The target is an EthD domain-containing protein from an Actinomycetes bacterium, possibly a single domain of it.

Target sequence: MTVKVHIWLRRKEGISPEDFREYWVNTHAPISRDGYEHLKGYDIHLVTKVPRDAEAPYDGLAVLTWEDRDGFGADMQSEVAKQGTDDLANFTSASGLLFVEEIPVK

Starting minibinder: QNRREILEKALASLREMLEVARKLGFEEGVEEVEKVMKKIERALEEGDYDIDEIFDELAQVNFYMRKAESFAKKKQ

This is the structural model for those sequences.
């Protein structure tokens, strides 16, 4: 059974949106992208504009996909998972993990 | 790698997390880790378990605890 995870991130105070993007893409994401043996998908969705200059609930969303729960379980027990989670403090102020169901309606 | 081996490794990792959480006085984290540890211990003893539920709960507590530990160490 496919496992899809959303991790929402809020930018660390004092870093620019551009630095947040560059760190995530060039430093943080490669930890998981290259390290997880069973990871099949990893997409970053950055918040670029919020209508009416409102406060966004987060600054970016990581979307990660595994094809089955055994691979997900093994990767989550790996040193890579610890390294990736430890790295969040370098560029984020808050984050959360959600298990999601992807329902393609178009 | 079989599911029993994965769960046994997970349990050892959780024991280390529990020790750190106790030293930091992070009582909410202690409670969450203990809940998952008890489920894993029961699963290993009885052999009748929902592996999908266990992996989901394990991933959640690992993420929560590792994040909390990492941010606490950065404040030091």
């Amino acid at each position: 059974m496919t496992v899809k995870v959303h991790i929402w991130l809020r930018r660390k105070e004092g870093i620019s949106p551009e630095d947040f993007r560059e760190y995530w893409v060039n430093t943080h994401a490669p930890i998981s992208r290259d390290g997880y043996e069973h990871l099949k998908g990893y997409d970053i969705h950055l918040v670029t504009k919020v209508p009416r200059d409102a406060e966004a609930p987060y600054d970016g969303l990581a979307v990660l996909t595994w094809e089955d729960r055994d691979g997900f379980g093994a990767d989550m027990q790996s040193e890579v998972a610890k390294q990736g989670t430890d790295d969040l403090a370098n560029f984020t102020s808050a984050s959360g993990l959600l298990f999601v169901e992807e329902i393609p309606v178009k | 790698q079989n599911r029993r081996e994965i769960l046994e490794k997970a349990l050892a990792s959780l024991r280390e997390m529990l020790e750190v959480a106790r030293k930091l006085g992070f009582e909410e984290g202690v409670e969450e880790v203990e809940k998952v540890m008890k489920k894993i211990e029961r699963a290993l003893e009885e052999g009748d378990y929902d592996i999908d539920e266990i992996f989901d709960e394990l991933a959640q507590v690992n993420f929560y605890m590792r994040k909390a530990e990492s941010f606490a160490k950065k404040k030091q």

Every structure and outcome here is a computed prediction, with no measured affinity behind it.

## Design 1: Arg66Phe + Lys67Ser

The starting binder is the first incumbent, or best design so far. It has no reliable pose on the target, so Arg66 and Lys67, in its third helix, have no assignable partners. Trading these positive charges for an aromatic ring and a small hydroxyl is predicted to be harmless but no help. The pose stays uncertain, and the incumbent stands.

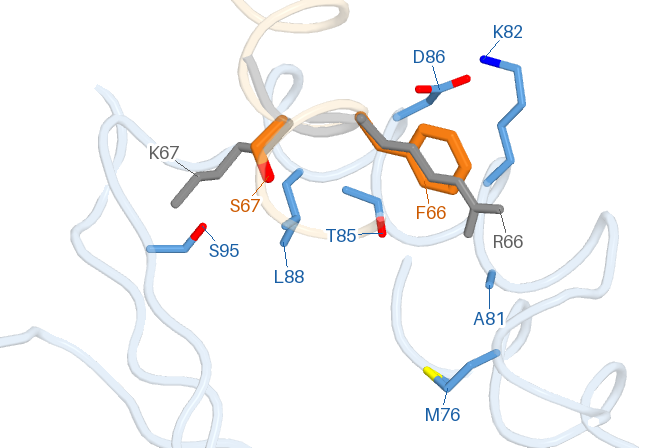
Arg66Phe + Lys67Ser near target Lys82, Thr85, Asp86 and Ser95, with old side chains in gray, new ones in orange and target residues in blue. Dashes in these pictures mark polar contacts in a single prediction; the text counts only contacts that most of the models share.

## Design 2: Ser70Leu

The binder's Ser70, also in helix 3 and without a known partner, becomes a larger, hydrophobic leucine. This is expected to hurt. Neither version docks convincingly, so contacts cannot say why.

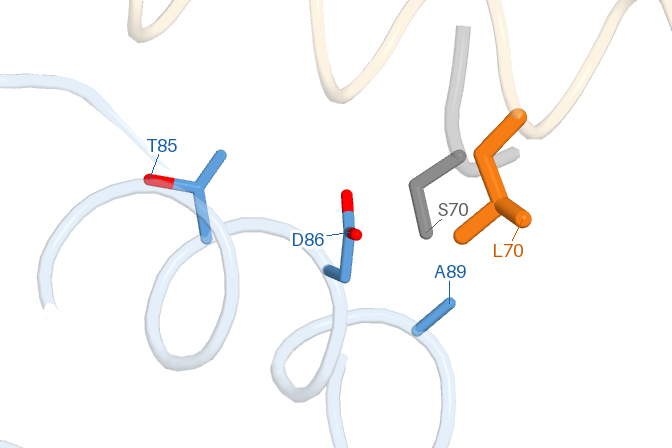
Ser70Leu with target Thr85, Asp86 and Ala89.

## Design 3: Arg3Ser + Asn62Asp

Binder Arg3 in helix 1 and Asn62 in helix 3 have no established contacts. Replacing both is expected to reduce affinity. The binder becomes more negative, but without a dependable pose neither the charge nor either replacement alone can be blamed.

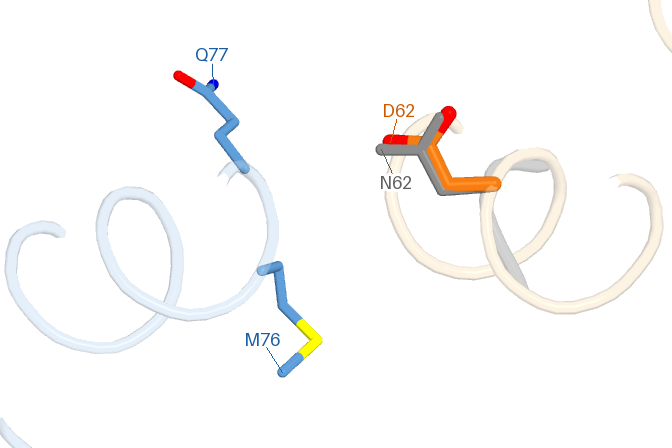
Asn62Asp with target Met76 and Gln77.

## Design 4: Ala10Gln + Lys74Arg

Here the binder gets a longer polar side chain at Ala10 in helix 1 and a different positive one at Lys74 in helix 3, both sites with unknown partners. The pair is predicted to make little difference. Docking remains unresolved, and neither replacement is kept.

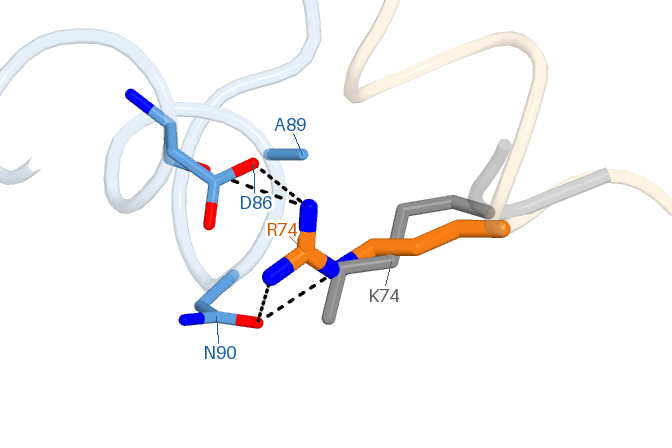
Lys74Arg with target Asp86, Ala89 and Asn90.

## Design 5: Ala59Arg + Phe71Val

Two helix 3 residues with no defined contacts change size in opposite directions: binder Ala59 grows and gains a charge, while Phe71 loses its ring. The combination is predicted to be harmful. No trustworthy interface emerges to show which replacement is responsible.

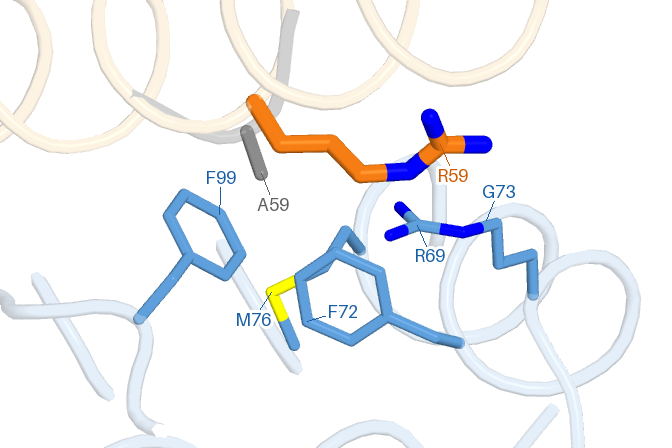
Ala59Arg with target Arg69, Phe72, Gly73, Met76 and Phe99.

## Design 6: Arg3His

Binder Arg3, still without an identifiable partner, becomes a shorter, mostly neutral histidine. The replacement is expected neither to help nor to hurt. The pose is again unsettled, and arginine stays.

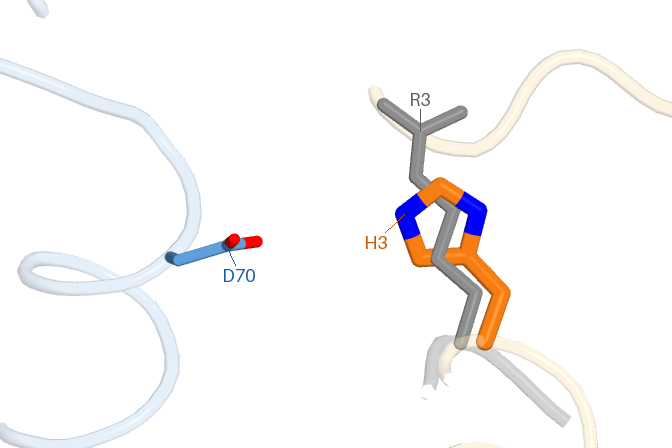
Arg3His with target Asp70, the old binder overlaid on the new pose.

## Design 7: Phe63Ala + Ser70Leu

This design cuts binder Phe63 in helix 3 down to a methyl group and revisits leucine at 70; neither old residue can be placed against the target. Affinity is expected to fall, and the pose remains uncertain. Ser70Leu was unfavorable alone, so the cost of losing the ring cannot be separated out.

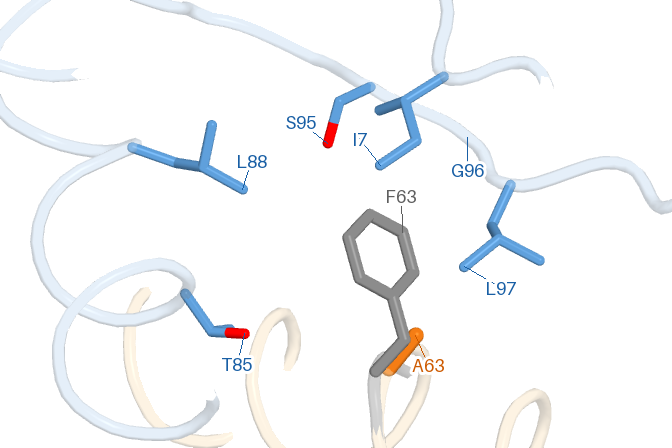
Phe63Ala with target Ile7, Thr85, Leu88, Ser95, Gly96 and Leu97.

## Design 8: Phe71Tyr + Lys73Arg

Near the end of helix 3, binder Phe71 gains a hydroxyl and Lys73 becomes arginine. Neither has had a definable contact. The pair is predicted to be helpful, and this design becomes the incumbent.

The binder now has a credible pose. Its Tyr71 packs against target Ala89, Ser93 and Ala94, and hydrogen-bonds to Thr92 and Ser95, including the latter's backbone. Arg73 makes no lasting contact. Tyrosine plausibly suits this patch of small and polar residues because it offers both a flat surface and a hydrogen-bonding tip, though it is never tested alone.

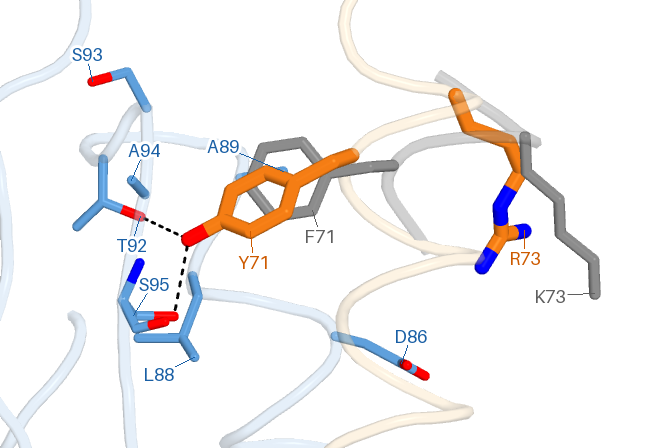
Phe71Tyr + Lys73Arg with target Asp86, Ala89, Thr92, Ser93, Ala94 and Ser95.

## Design 9: Arg3Tyr + Ala59Tyr

In the incumbent, binder Arg3 forms a salt bridge with target Asp70, and binder Ala59 nestles against target Phe72 and Met76. Putting tyrosine at both positions is expected to hurt. The reliable pose disappears. Losing the charge pair could explain this, as could crowding at 59, where arginine was also part of an unfavorable design.

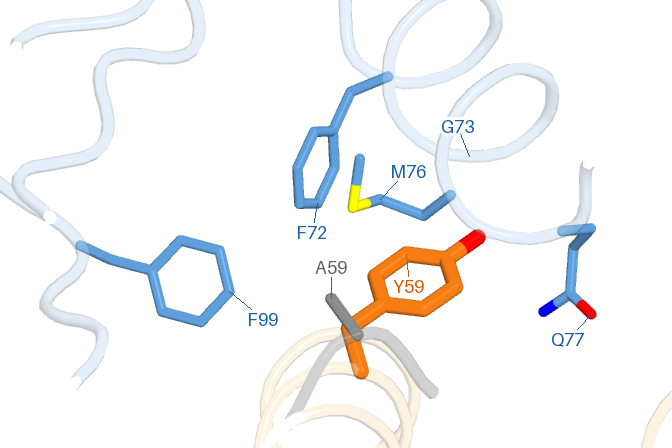
Ala59Tyr with target Phe72, Gly73, Met76, Gln77 and Phe99.

## Design 10: Leu58Ile

Binder Leu58, in helix 3, only grazes target Gln77. Changing it to its isomer isoleucine is expected to enhance affinity greatly, giving a new incumbent.

Ile58 makes the same faint contact. Elsewhere, binder Ile6 gains packing on target Gly73, while binder Ala10 leaves target Gln77, binder Gln60 leaves target Phe99, and Tyr71 loses its backbone hydrogen bond. These contacts do not account for so large a gain. Branching closer to the backbone may subtly alter how the binder's helices sit together.

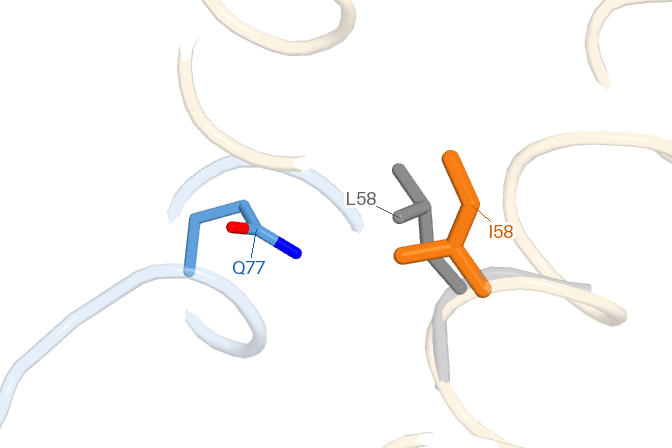
Leu58Ile with target Gln77.

## Design 11: Phe55Ser

The ring of binder Phe55, in helix 3, lies against target Arg69 and Gly73. Replacing it with serine is predicted to be very harmful. Ser55 holds no steady contact, and binder Ile6 also loses its packing on target Gly73 and Ala74. Glycine leaves an open patch on a helix surface, which a broad ring can probably cover and serine cannot reach.

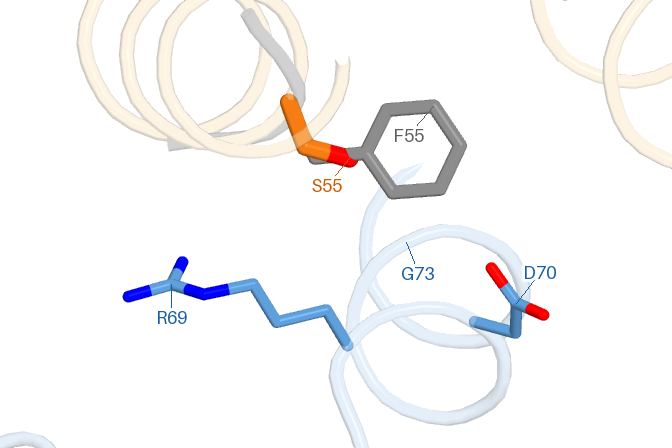
Phe55Ser with target Arg69, Asp70 and Gly73.

## Design 12: Asn62Lys

Binder Asn62 just brushes target Met76 and Gln77. A lysine here is expected to help, and it joins the incumbent. Lys62 hydrogen-bonds to target Gln77, while binder Ile51 and Gln60 gain packing on target Arg69 and Phe99, respectively. The longer, flexible donor probably reaches a partner that asparagine could not engage. Aspartate, short and unable to donate, was part of the unfavorable design 3, which fits this reading without proving it.

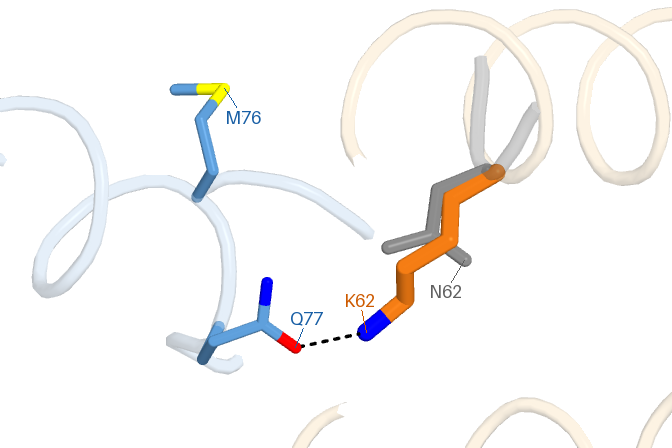
Asn62Lys with target Met76 and Gln77.

## Design 13: Phe55Ser + Phe63Leu

Binder Phe55 covers target Arg69 and Gly73, while binder Phe63 rests among target Thr85, Leu88, Ser95, Gly96 and Leu97. Removing both rings is expected to reduce affinity sharply.

The binder shifts, leaving Ser55 hardly touching target Gln77 and Leu63 against target Met76 and Ala81. Binder Arg66 gains a salt bridge to target Asp86 and binder Lys67 packs on target Thr85, but helix 1 loses its hold on target Asp70 and Gly73. Phe55Ser alone carried a large penalty, so leucine's share is unclear.

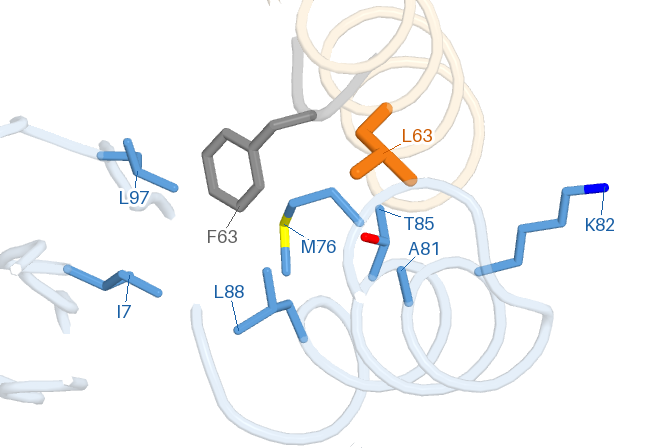
Phe63Leu with target Ile7, Met76, Ala81, Thr85, Leu88 and Leu97.

## Design 14: Gln60Leu

Binder Gln60, in helix 3, packs against Phe99 on a target strand. For leucine, the prediction is a harmless change with no real gain, so the incumbent stays. Leu60 touches both Leu97 and Phe99 of the target. The hydrophobic match looks sensible, but extra packing at this position seems to count for little.

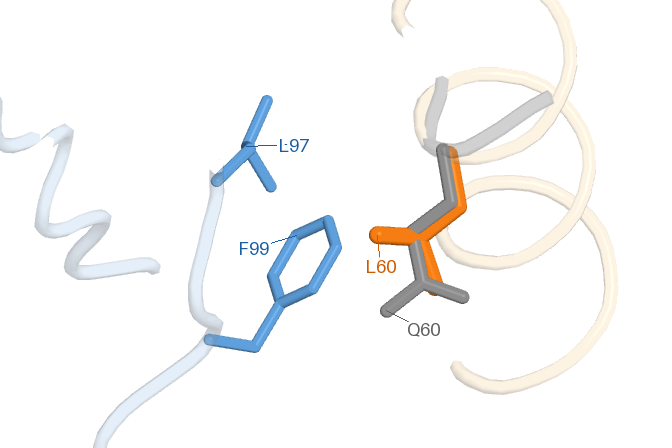
Gln60Leu with target Leu97 and Phe99.

## Design 15: Phe55Arg

Binder Phe55, still against target Arg69 and Gly73, now becomes a long, charged arginine. This is expected to hurt badly. Arg55 forms a salt bridge with target Asp70, but binder Arg3 loses its own bridge to that residue, and binder Ile6 comes off target Gly73. One charge pair merely replaces another while the ring's packing is lost. With both serine and arginine faring poorly, the site likely needs a broad hydrophobic face.

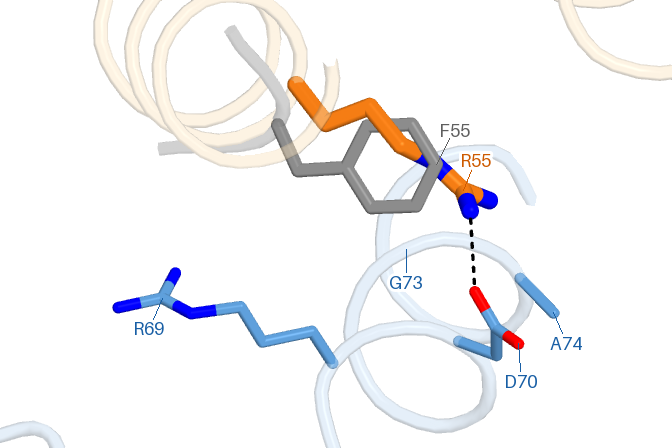
Phe55Arg with target Arg69, Asp70, Gly73 and Ala74.

## Design 16: Gln60Glu + Ser70Ala

Binder Gln60 leans on target Phe99, and binder Ser70 hydrogen-bonds to target Asp86. Together, glutamate and alanine are predicted to be helpful, and both enter the incumbent.

Glu60 keeps only a marginal contact with Phe99, and Ala70 packs on Asp86 without the hydrogen bond. Binder Asp56 gains packing on target Arg69, and Tyr71 recovers its bond to the backbone of target Ser95. Alanine may stabilize the helix while fitting a space too tight for leucine, but neither replacement can be credited alone.

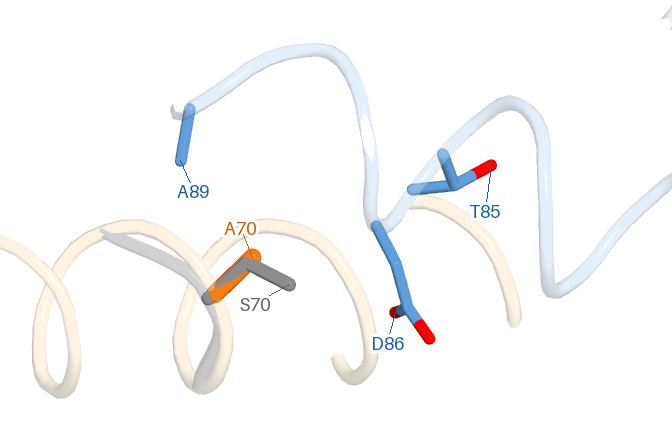
Ser70Ala with target Thr85, Asp86 and Ala89.

## Design 17: Arg66Ile

Binder Arg66 lies along target Lys82 and Thr85. Isoleucine is expected to leave affinity about the same, and it is not adopted. Ile66 keeps those contacts and adds target Asp86. Binder Phe63 also reaches target Ile7, and binder Arg73 forms a salt bridge with Asp86. Since phenylalanine at 66 was part of a neutral design too, the position may tolerate varied side chains.

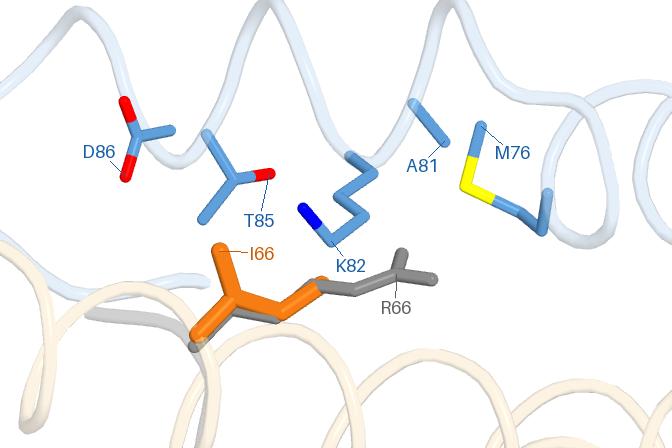
Arg66Ile with target Met76, Ala81, Lys82, Thr85 and Asp86.

## What the target wants

The best design overall is design 16, carrying Leu58Ile + Gln60Glu + Asn62Lys + Ser70Ala + Phe71Tyr + Lys73Arg. It has a confidently modelled interface and is predicted to bind far better than the starting binder.

Final sequence: QNRREILEKALASLREMLEVARKLGFEEGVEEVEKVMKKIERALEEGDYDIDEIFDEIAEVKFYMRKAEAYARKKQ

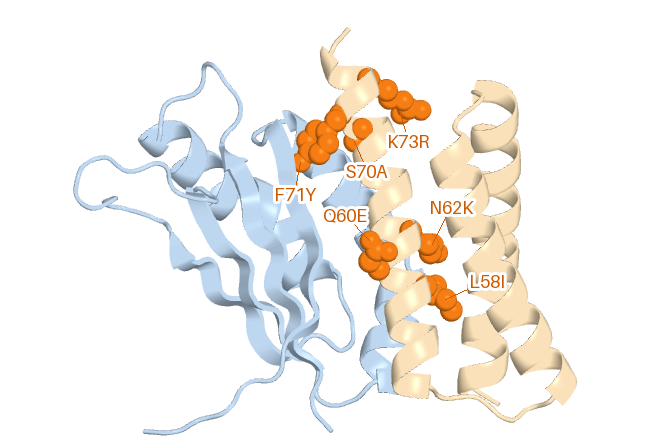
The whole final complex, with the target in pale blue, the binder in pale orange and side chains that differ from the start as orange spheres.

The predictions favor a binder that lays helix 3 across the target's helices and neighboring strands, supported by helix 1. Aromatic side chains carry much of this interface. Phe55, over target Arg69 and Gly73, has the clearest support. Phe63 sits against target Thr85, Leu88, Gly96 and Leu97, and Tyr71 combines packing with hydrogen bonds to target Thr92 and Ser95, though neither is tested in isolation.

Around these rings, the models favor complementary polar groups: binder Arg3 against target Asp70, binder Asp52 and Asp56 against target Arg69, and a long donor at 62 for target Gln77. Binder Lys67 and Lys74 add hydrogen bonds to the target's Ser95 backbone and Asn90, respectively. Small residues appear to suit binder positions 59 and 70, and isoleucine is strongly preferred to leucine at 58 despite scarcely meeting the target.

The predictions argue against serine or arginine at binder position 55, leucine at 70 and, less certainly, bulk at 59. Nor do they reward added contacts for their own sake: hydrophobic replacements at 60 and 66 touch more of the target with no expected gain in affinity.